Biochemist: The target is the molybdopterin synthase sulfur carrier subunit from Acidimicrobiales: MPRLLFFAAAREAAGLGAMDVTATTVSEAIGEAVARLPDSFGMVLPSCRVWLNGEPTDGHERCGEADEIAFIPPVSGGSL

The starting nanobody, numbered sequentially, is: EVQLVESGGGLVQAGGSLRLSCVASGIPFGDRLMAWYRQPPGNERDWVATIDDGEITLADSVKGRFTVSRDNAKNTLYLQMNSLEPEDTATYYCWDLFRQIWGQGTLVTVSS

Structural biologist: Every structure and binding outcome here is a computer prediction, not a measurement.

Biochemist: What happens with tyrosine in place of Asp52 and tryptophan in place of Thr57, both in the binder's CDR2?

Structural biologist: The variant is predicted to bind much more weakly. Tyr52 trades aspartate's hydrogen bond to target Ser27 for one to Thr25, while Trp57 leaves target Val34 for Gly31. Binder Thr50 also loses Val34. The rings may be too bulky to sit against this helix.

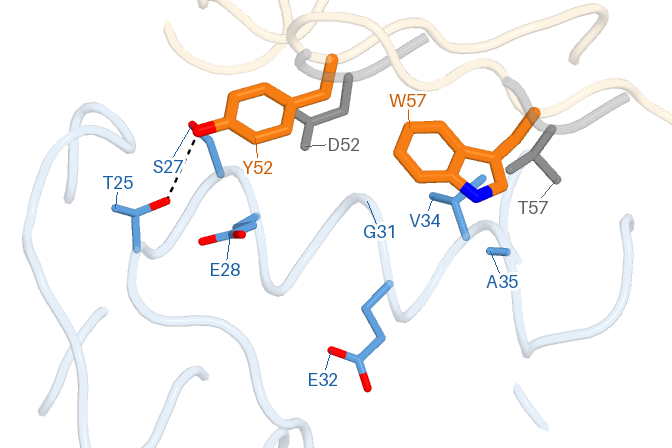
Tyrosine in place of Asp52 and tryptophan in place of Thr57 near target Ser27 and Val34, with old side chains gray, new ones orange and target residues blue. Each close-up shows one of several predicted models, with close polar atoms joined by dashes; the text goes by what most predictions agree on, which may be fewer bonds.

Biochemist: And histidine in place of Leu33, isoleucine in place of Ala59 and glutamine in place of Phe98?

Structural biologist: Predicted binding is far weaker, with no reliable placement on the target. In the parent sequence, Leu33 of CDR1 and Phe98 of CDR3 both rest against target Ile30, so polar replacements plausibly spoil a hydrophobic patch.

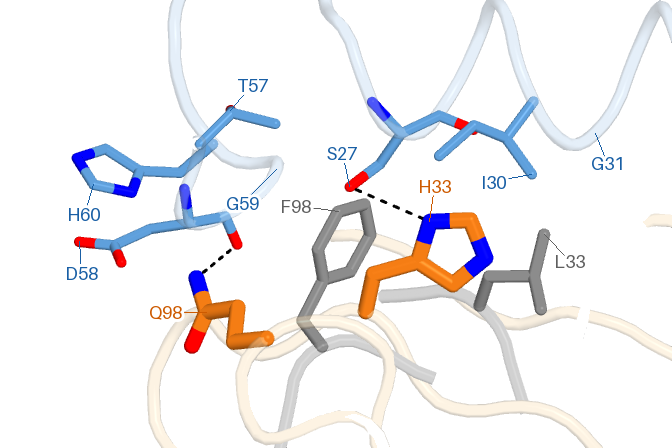
Histidine in place of Leu33 and glutamine in place of Phe98, with target Ser27, Ile30 and Asp58.

Biochemist: How about glutamine in place of Arg32, asparagine in place of Leu33, glutamine in place of Asp52 and proline in place of Leu97?

Structural biologist: This too is expected to bind much more weakly, and its position is uncertain. It removes both leucines covering target Ile30, and proline may distort CDR3.

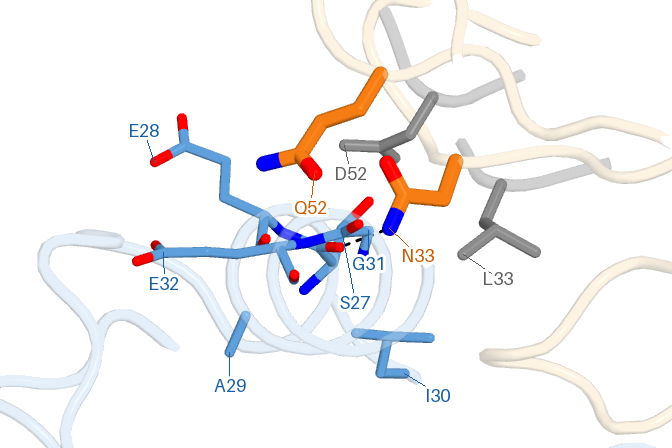
Asparagine in place of Leu33 and glutamine in place of Asp52, with target Ser27, Glu28 and Ile30.

Biochemist: What about tyrosine in place of Arg32, tryptophan in place of Leu33, and leucine in place of both Thr57 and Ala59?

Structural biologist: Much weaker binding is predicted. There is no trustworthy arrangement to inspect, but added bulk where Leu33 meets target Ile30 and Thr57 meets target Val34 could hold the proteins apart.

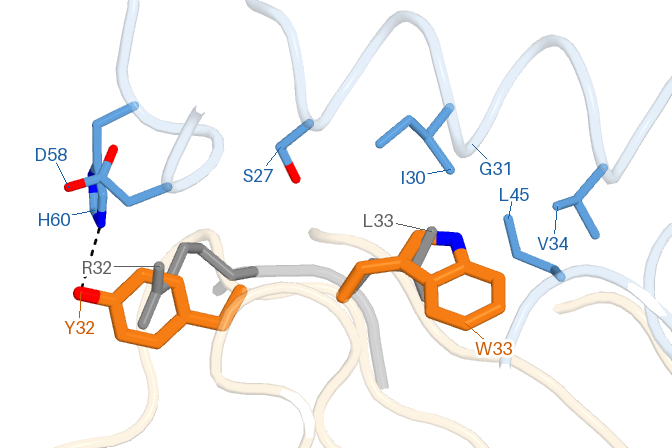
Tyrosine in place of Arg32 and tryptophan in place of Leu33, with target Ile30, Asp58 and His60.

Biochemist: Suppose CDR2 takes leucine in place of Thr50, phenylalanine in place of Thr57, and arginine in place of both Asp52 and Ala59?

Structural biologist: It is predicted to bind far more weakly. Arg52 reaches target Glu28 without forming a salt bridge and gives up the hydrogen bond to Ser27. Phe57 leaves target Val34, and the binder's framework loses its hydrogen bond from Asp60 to target Asp39. Crowding seems to shift the fit.

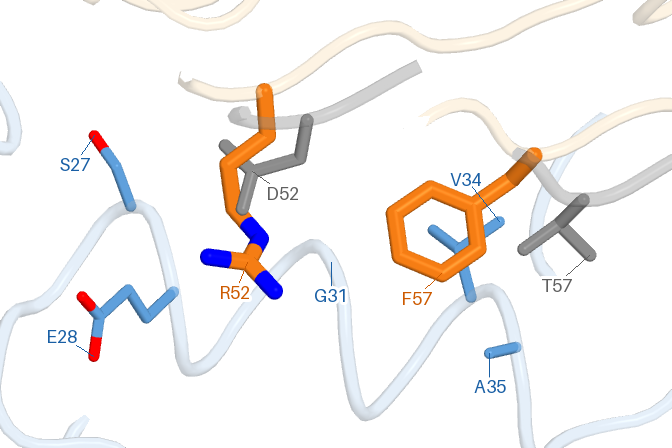
Arginine in place of Asp52 and phenylalanine in place of Thr57, with target Ser27, Glu28 and Val34.

Biochemist: And threonine in place of Arg32, glutamate in place of Leu33 and valine in place of Thr57?

Structural biologist: The prediction is much weaker binding. Val57 keeps threonine's contacts, but Thr32 lacks arginine's hydrogen bond to the backbone of target Asp58. Glu33 bonds to target Ser27 while Asp52 stops doing so, and it sets a charge against hydrophobic Ile30, which is probably costly.

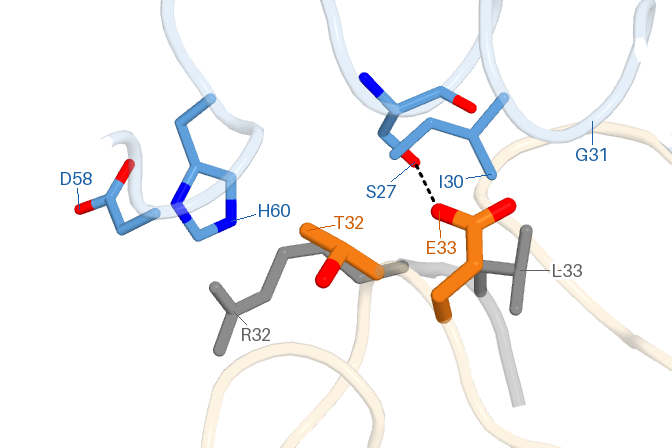
Threonine in place of Arg32 and glutamate in place of Leu33, with target Ser27, Ile30 and Asp58.

Biochemist: What of phenylalanine in place of both Asp52 and Leu97, with isoleucine in place of Phe98?

Structural biologist: The model has it binding far more weakly and cannot place it reliably. Phe98 normally spans target Val26, Ser27, Ile30, Asp58 and Gly59. Isoleucine may not cover that surface as a flat ring does, though either new phenylalanine could also be responsible.

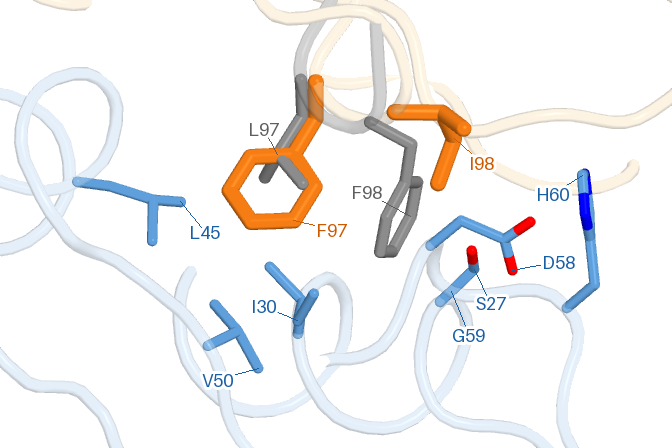
Phenylalanine in place of Leu97 and isoleucine in place of Phe98, with target Ile30, Leu45 and Asp58.

Biochemist: What comes of alanine in place of Asp52 and serine in place of Thr57?

Structural biologist: This pair is predicted to bind more tightly and becomes the parent sequence. Ala52 only grazes target Ser27, losing the hydrogen bond. Ser57 keeps its contact with target Val34 and Ala35 and adds a hydrogen bond to the Ala35 backbone. Smaller side chains probably let CDR2 settle against the helix.

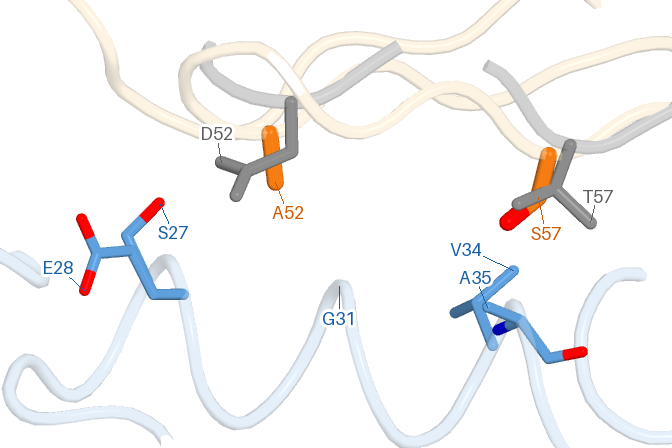
Alanine in place of Asp52 and serine in place of Thr57, with target Ser27, Val34 and Ala35.

Biochemist: And glycine in place of Asp31, serine in place of Gly54 and isoleucine in place of Glu55?

Structural biologist: Tighter binding is predicted, so all three are carried forward. Glu55 only skimmed the helix, whereas Ile55 lies against target Glu28, Gly31 and Glu32. Ser54 brushes target Glu28, and binder Gly31 has no lasting contact. Better packing and less negative charge near an acidic surface may both help.

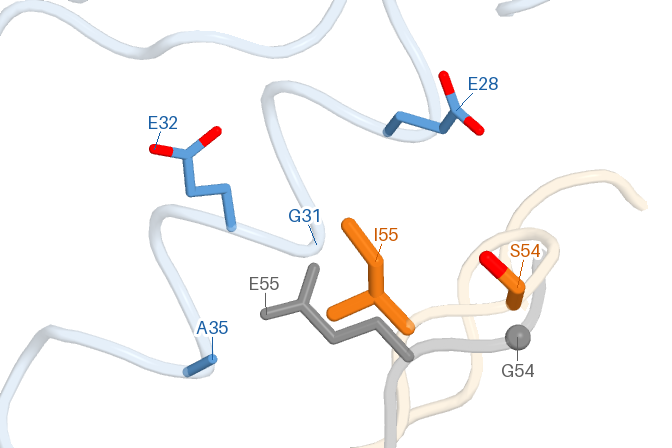
Serine in place of Gly54 and isoleucine in place of Glu55, with target Glu28, Gly31 and Glu32.

Biochemist: How about serine in place of Leu33, leucine in place of Ser57, valine in place of Trp95 and arginine in place of Phe98?

Structural biologist: It is expected to bind much more weakly, with no dependable docking. The changes strip hydrophobic cover from target Ile30 and remove the ring lying on Leu45 and Pro46, probably undoing the core of the interface.

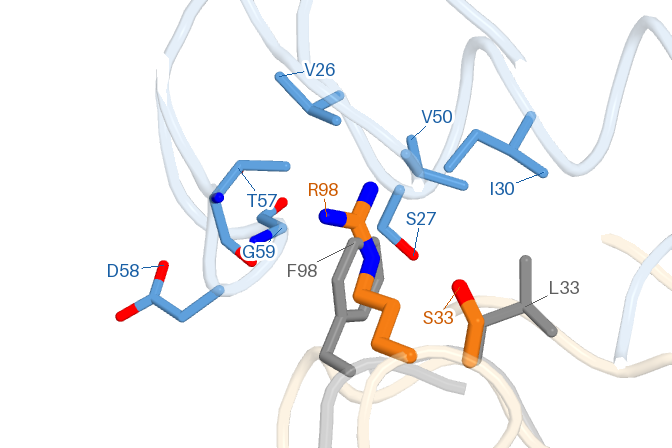
Serine in place of Leu33 and arginine in place of Phe98, laid onto the parent sequence's pose near target Val26, Ser27 and Ile30.

Biochemist: What about asparagine in place of both Arg32 and Ala59, leucine in place of Ala52 and methionine in place of Trp95?

Structural biologist: Binding is predicted to be far weaker. Asn32 keeps a hydrogen bond to target His60, but Met95 reaches only Pro46, where tryptophan also covered Leu45. Leu52 presses against target Ser27 and Glu28 while binder Ile55 loses Glu32, again suggesting crowding.

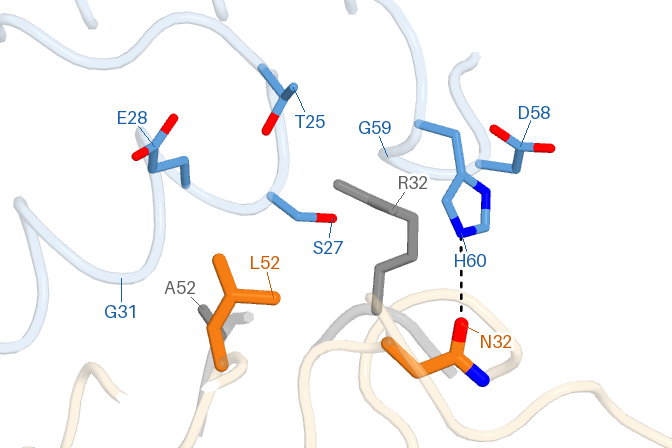
Asparagine in place of Arg32 and leucine in place of Ala52, with target Ser27, Glu28 and His60.

Biochemist: And tyrosine in place of Asp53 with phenylalanine in place of Gln100?

Structural biologist: That is predicted to bind more weakly. Tyr53 removes a like charge beside target Glu28 and touches Ser27, while Phe100 stays as peripheral as glutamine. Elsewhere, binder Arg32 loses its hydrogen bond to target His60, and Thr50 loses target Val34, which may outweigh the charge relief.

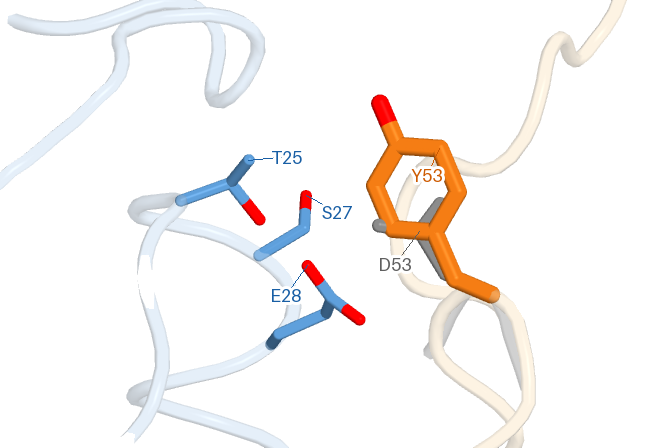
Tyrosine in place of Asp53, with target Thr25, Ser27 and Glu28.

Biochemist: Suppose we have leucine in place of Arg32, serine in place of Asp53, phenylalanine in place of Ile55 and tryptophan in place of Leu97?

Structural biologist: Weaker binding is the prediction. Ser53 and Ser54 form hydrogen bonds to target Glu28, Phe55 keeps isoleucine's contacts, and Trp97 extends to target Arg49 and Val50. Leu32 loses arginine's hydrogen bonds, and Ser57 no longer rests against target Ala35. With so much gained, the contacts don't clearly explain the result.

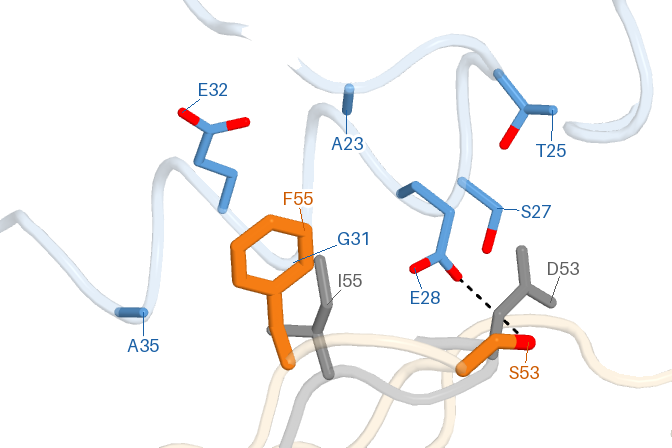
Serine in place of Asp53 and phenylalanine in place of Ile55, with target Glu28, Gly31 and Glu32.

Biochemist: What happens with threonine in place of Leu33, arginine in place of Ser57, phenylalanine in place of Leu58 and tyrosine in place of Ala59?

Structural biologist: The variant is modelled as binding much more weakly. Arg57 gains backbone hydrogen bonds and a salt bridge to target Asp39, which Tyr59 also touches. But Thr33 scarcely reaches target Ile30, and binder Asp60 loses its bond to Asp39. The new polar contacts apparently cannot repay the disturbed fit.

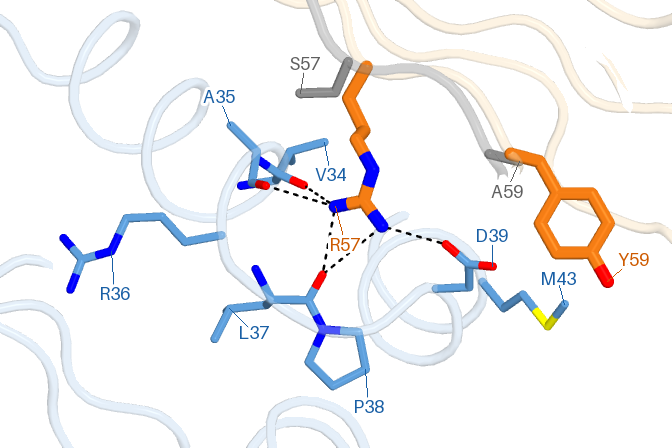
Arginine in place of Ser57 and tyrosine in place of Ala59, with target Val34, Ala35 and Asp39.

Biochemist: And histidine in place of Leu33, methionine in place of Ala52, glycine in place of Ala59 and glutamate in place of Leu97?

Structural biologist: Far weaker binding is expected, and no convincing complex emerges. Both leucines on target Ile30 are gone, and burying glutamate beside Ile30 and Leu45 would probably be unfavorable.

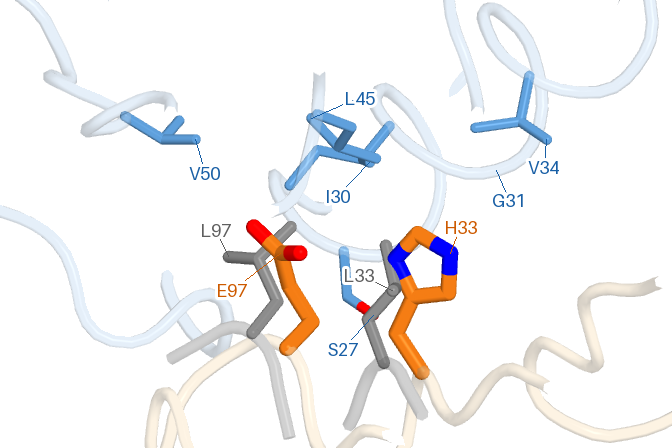
Histidine in place of Leu33 and glutamate in place of Leu97, with target Ile30, Leu45 and Val50.

Biochemist: How about isoleucine in place of Pro28, serine in place of Arg32, glycine in place of Asp53 and alanine in place of Ser57?

Structural biologist: This is predicted to bind more tightly and becomes the parent sequence. Ile28 stays clear of the target, and Ser32 gives up arginine's hydrogen bonds. Ala57 still rests on target Val34 and Ala35 without serine's bond, and Leu97 shifts from target Leu45 to Val50. Gly53 removes the charge beside target Glu28, which now bonds to the Ser54 backbone. Since tyrosine and serine at 53 appeared in weaker variants, charge removal alone is no sure explanation.

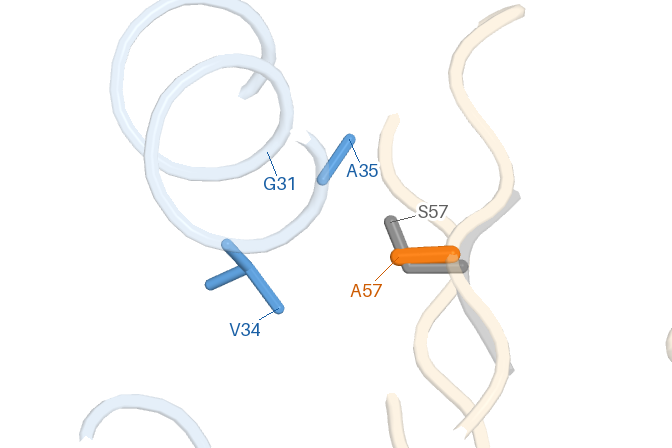
Alanine in place of Ser57, with target Gly31, Val34 and Ala35.

Biochemist: And threonine in place of Ile28, valine in place of Phe29, tyrosine in place of Leu58 and methionine in place of Leu97?

Structural biologist: Predicted binding is essentially unchanged, so the parent sequence stays. Thr28 and Tyr58 contribute little contact. Val29 loses phenylalanine's hold on target Gly59 and His60, while Met97 keeps target Ile30 and Val50 and adds Leu45. Loss and gain may cancel.

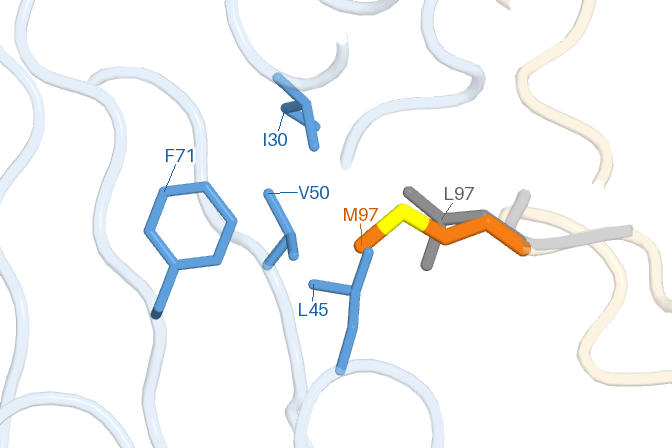
Methionine in place of Leu97, with target Ile30, Leu45 and Val50.

Biochemist: Which design is best overall?

Structural biologist: The one carrying Ile28, Gly31, Ser32, Ala52, Gly53, Ser54, Ile55 and Ala57. It has a confidently modelled interface and is predicted to bind much more tightly than the start: EVQLVESGGGLVQAGGSLRLSCVASGIIFGGSLMAWYRQPPGNERDWVATIAGSIIALADSVKGRFTVSRDNAKNTLYLQMNSLEPEDTATYYCWDLFRQIWGQGTLVTVSS

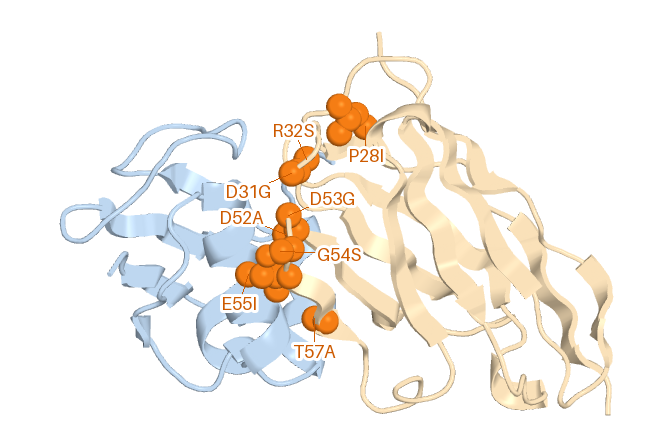
The final complex, with the target pale blue, the binder pale orange and side chains that differ from the start as orange spheres.

Biochemist: So what does this target want from a binder?

Structural biologist: The predictions favor a hydrophobic core around target Ile30, formed by binder Leu33, Phe98 and leucine or perhaps methionine at 97. Trp95 covers target Leu45 and Pro46, supported by framework Tyr37 and Trp102, while Trp47 lies against target Val34 and Met43.

Along the helix from target Ser27 to Ala35, they favor a compact CDR2: alanine at 52, glycine at 53, alanine or serine at 57, Ser54 bonding to target Glu28, and Ile55 lying over target Gly31.

They disfavor bulk at binder positions 52 and 57, polar or charged replacements in the core, and probably acidic side chains near target Glu28 and Glu32. Extra hydrogen bonds or a salt bridge don't appear to rescue a poorer fit. Because the changes always come in groups, each single-residue preference remains an inference.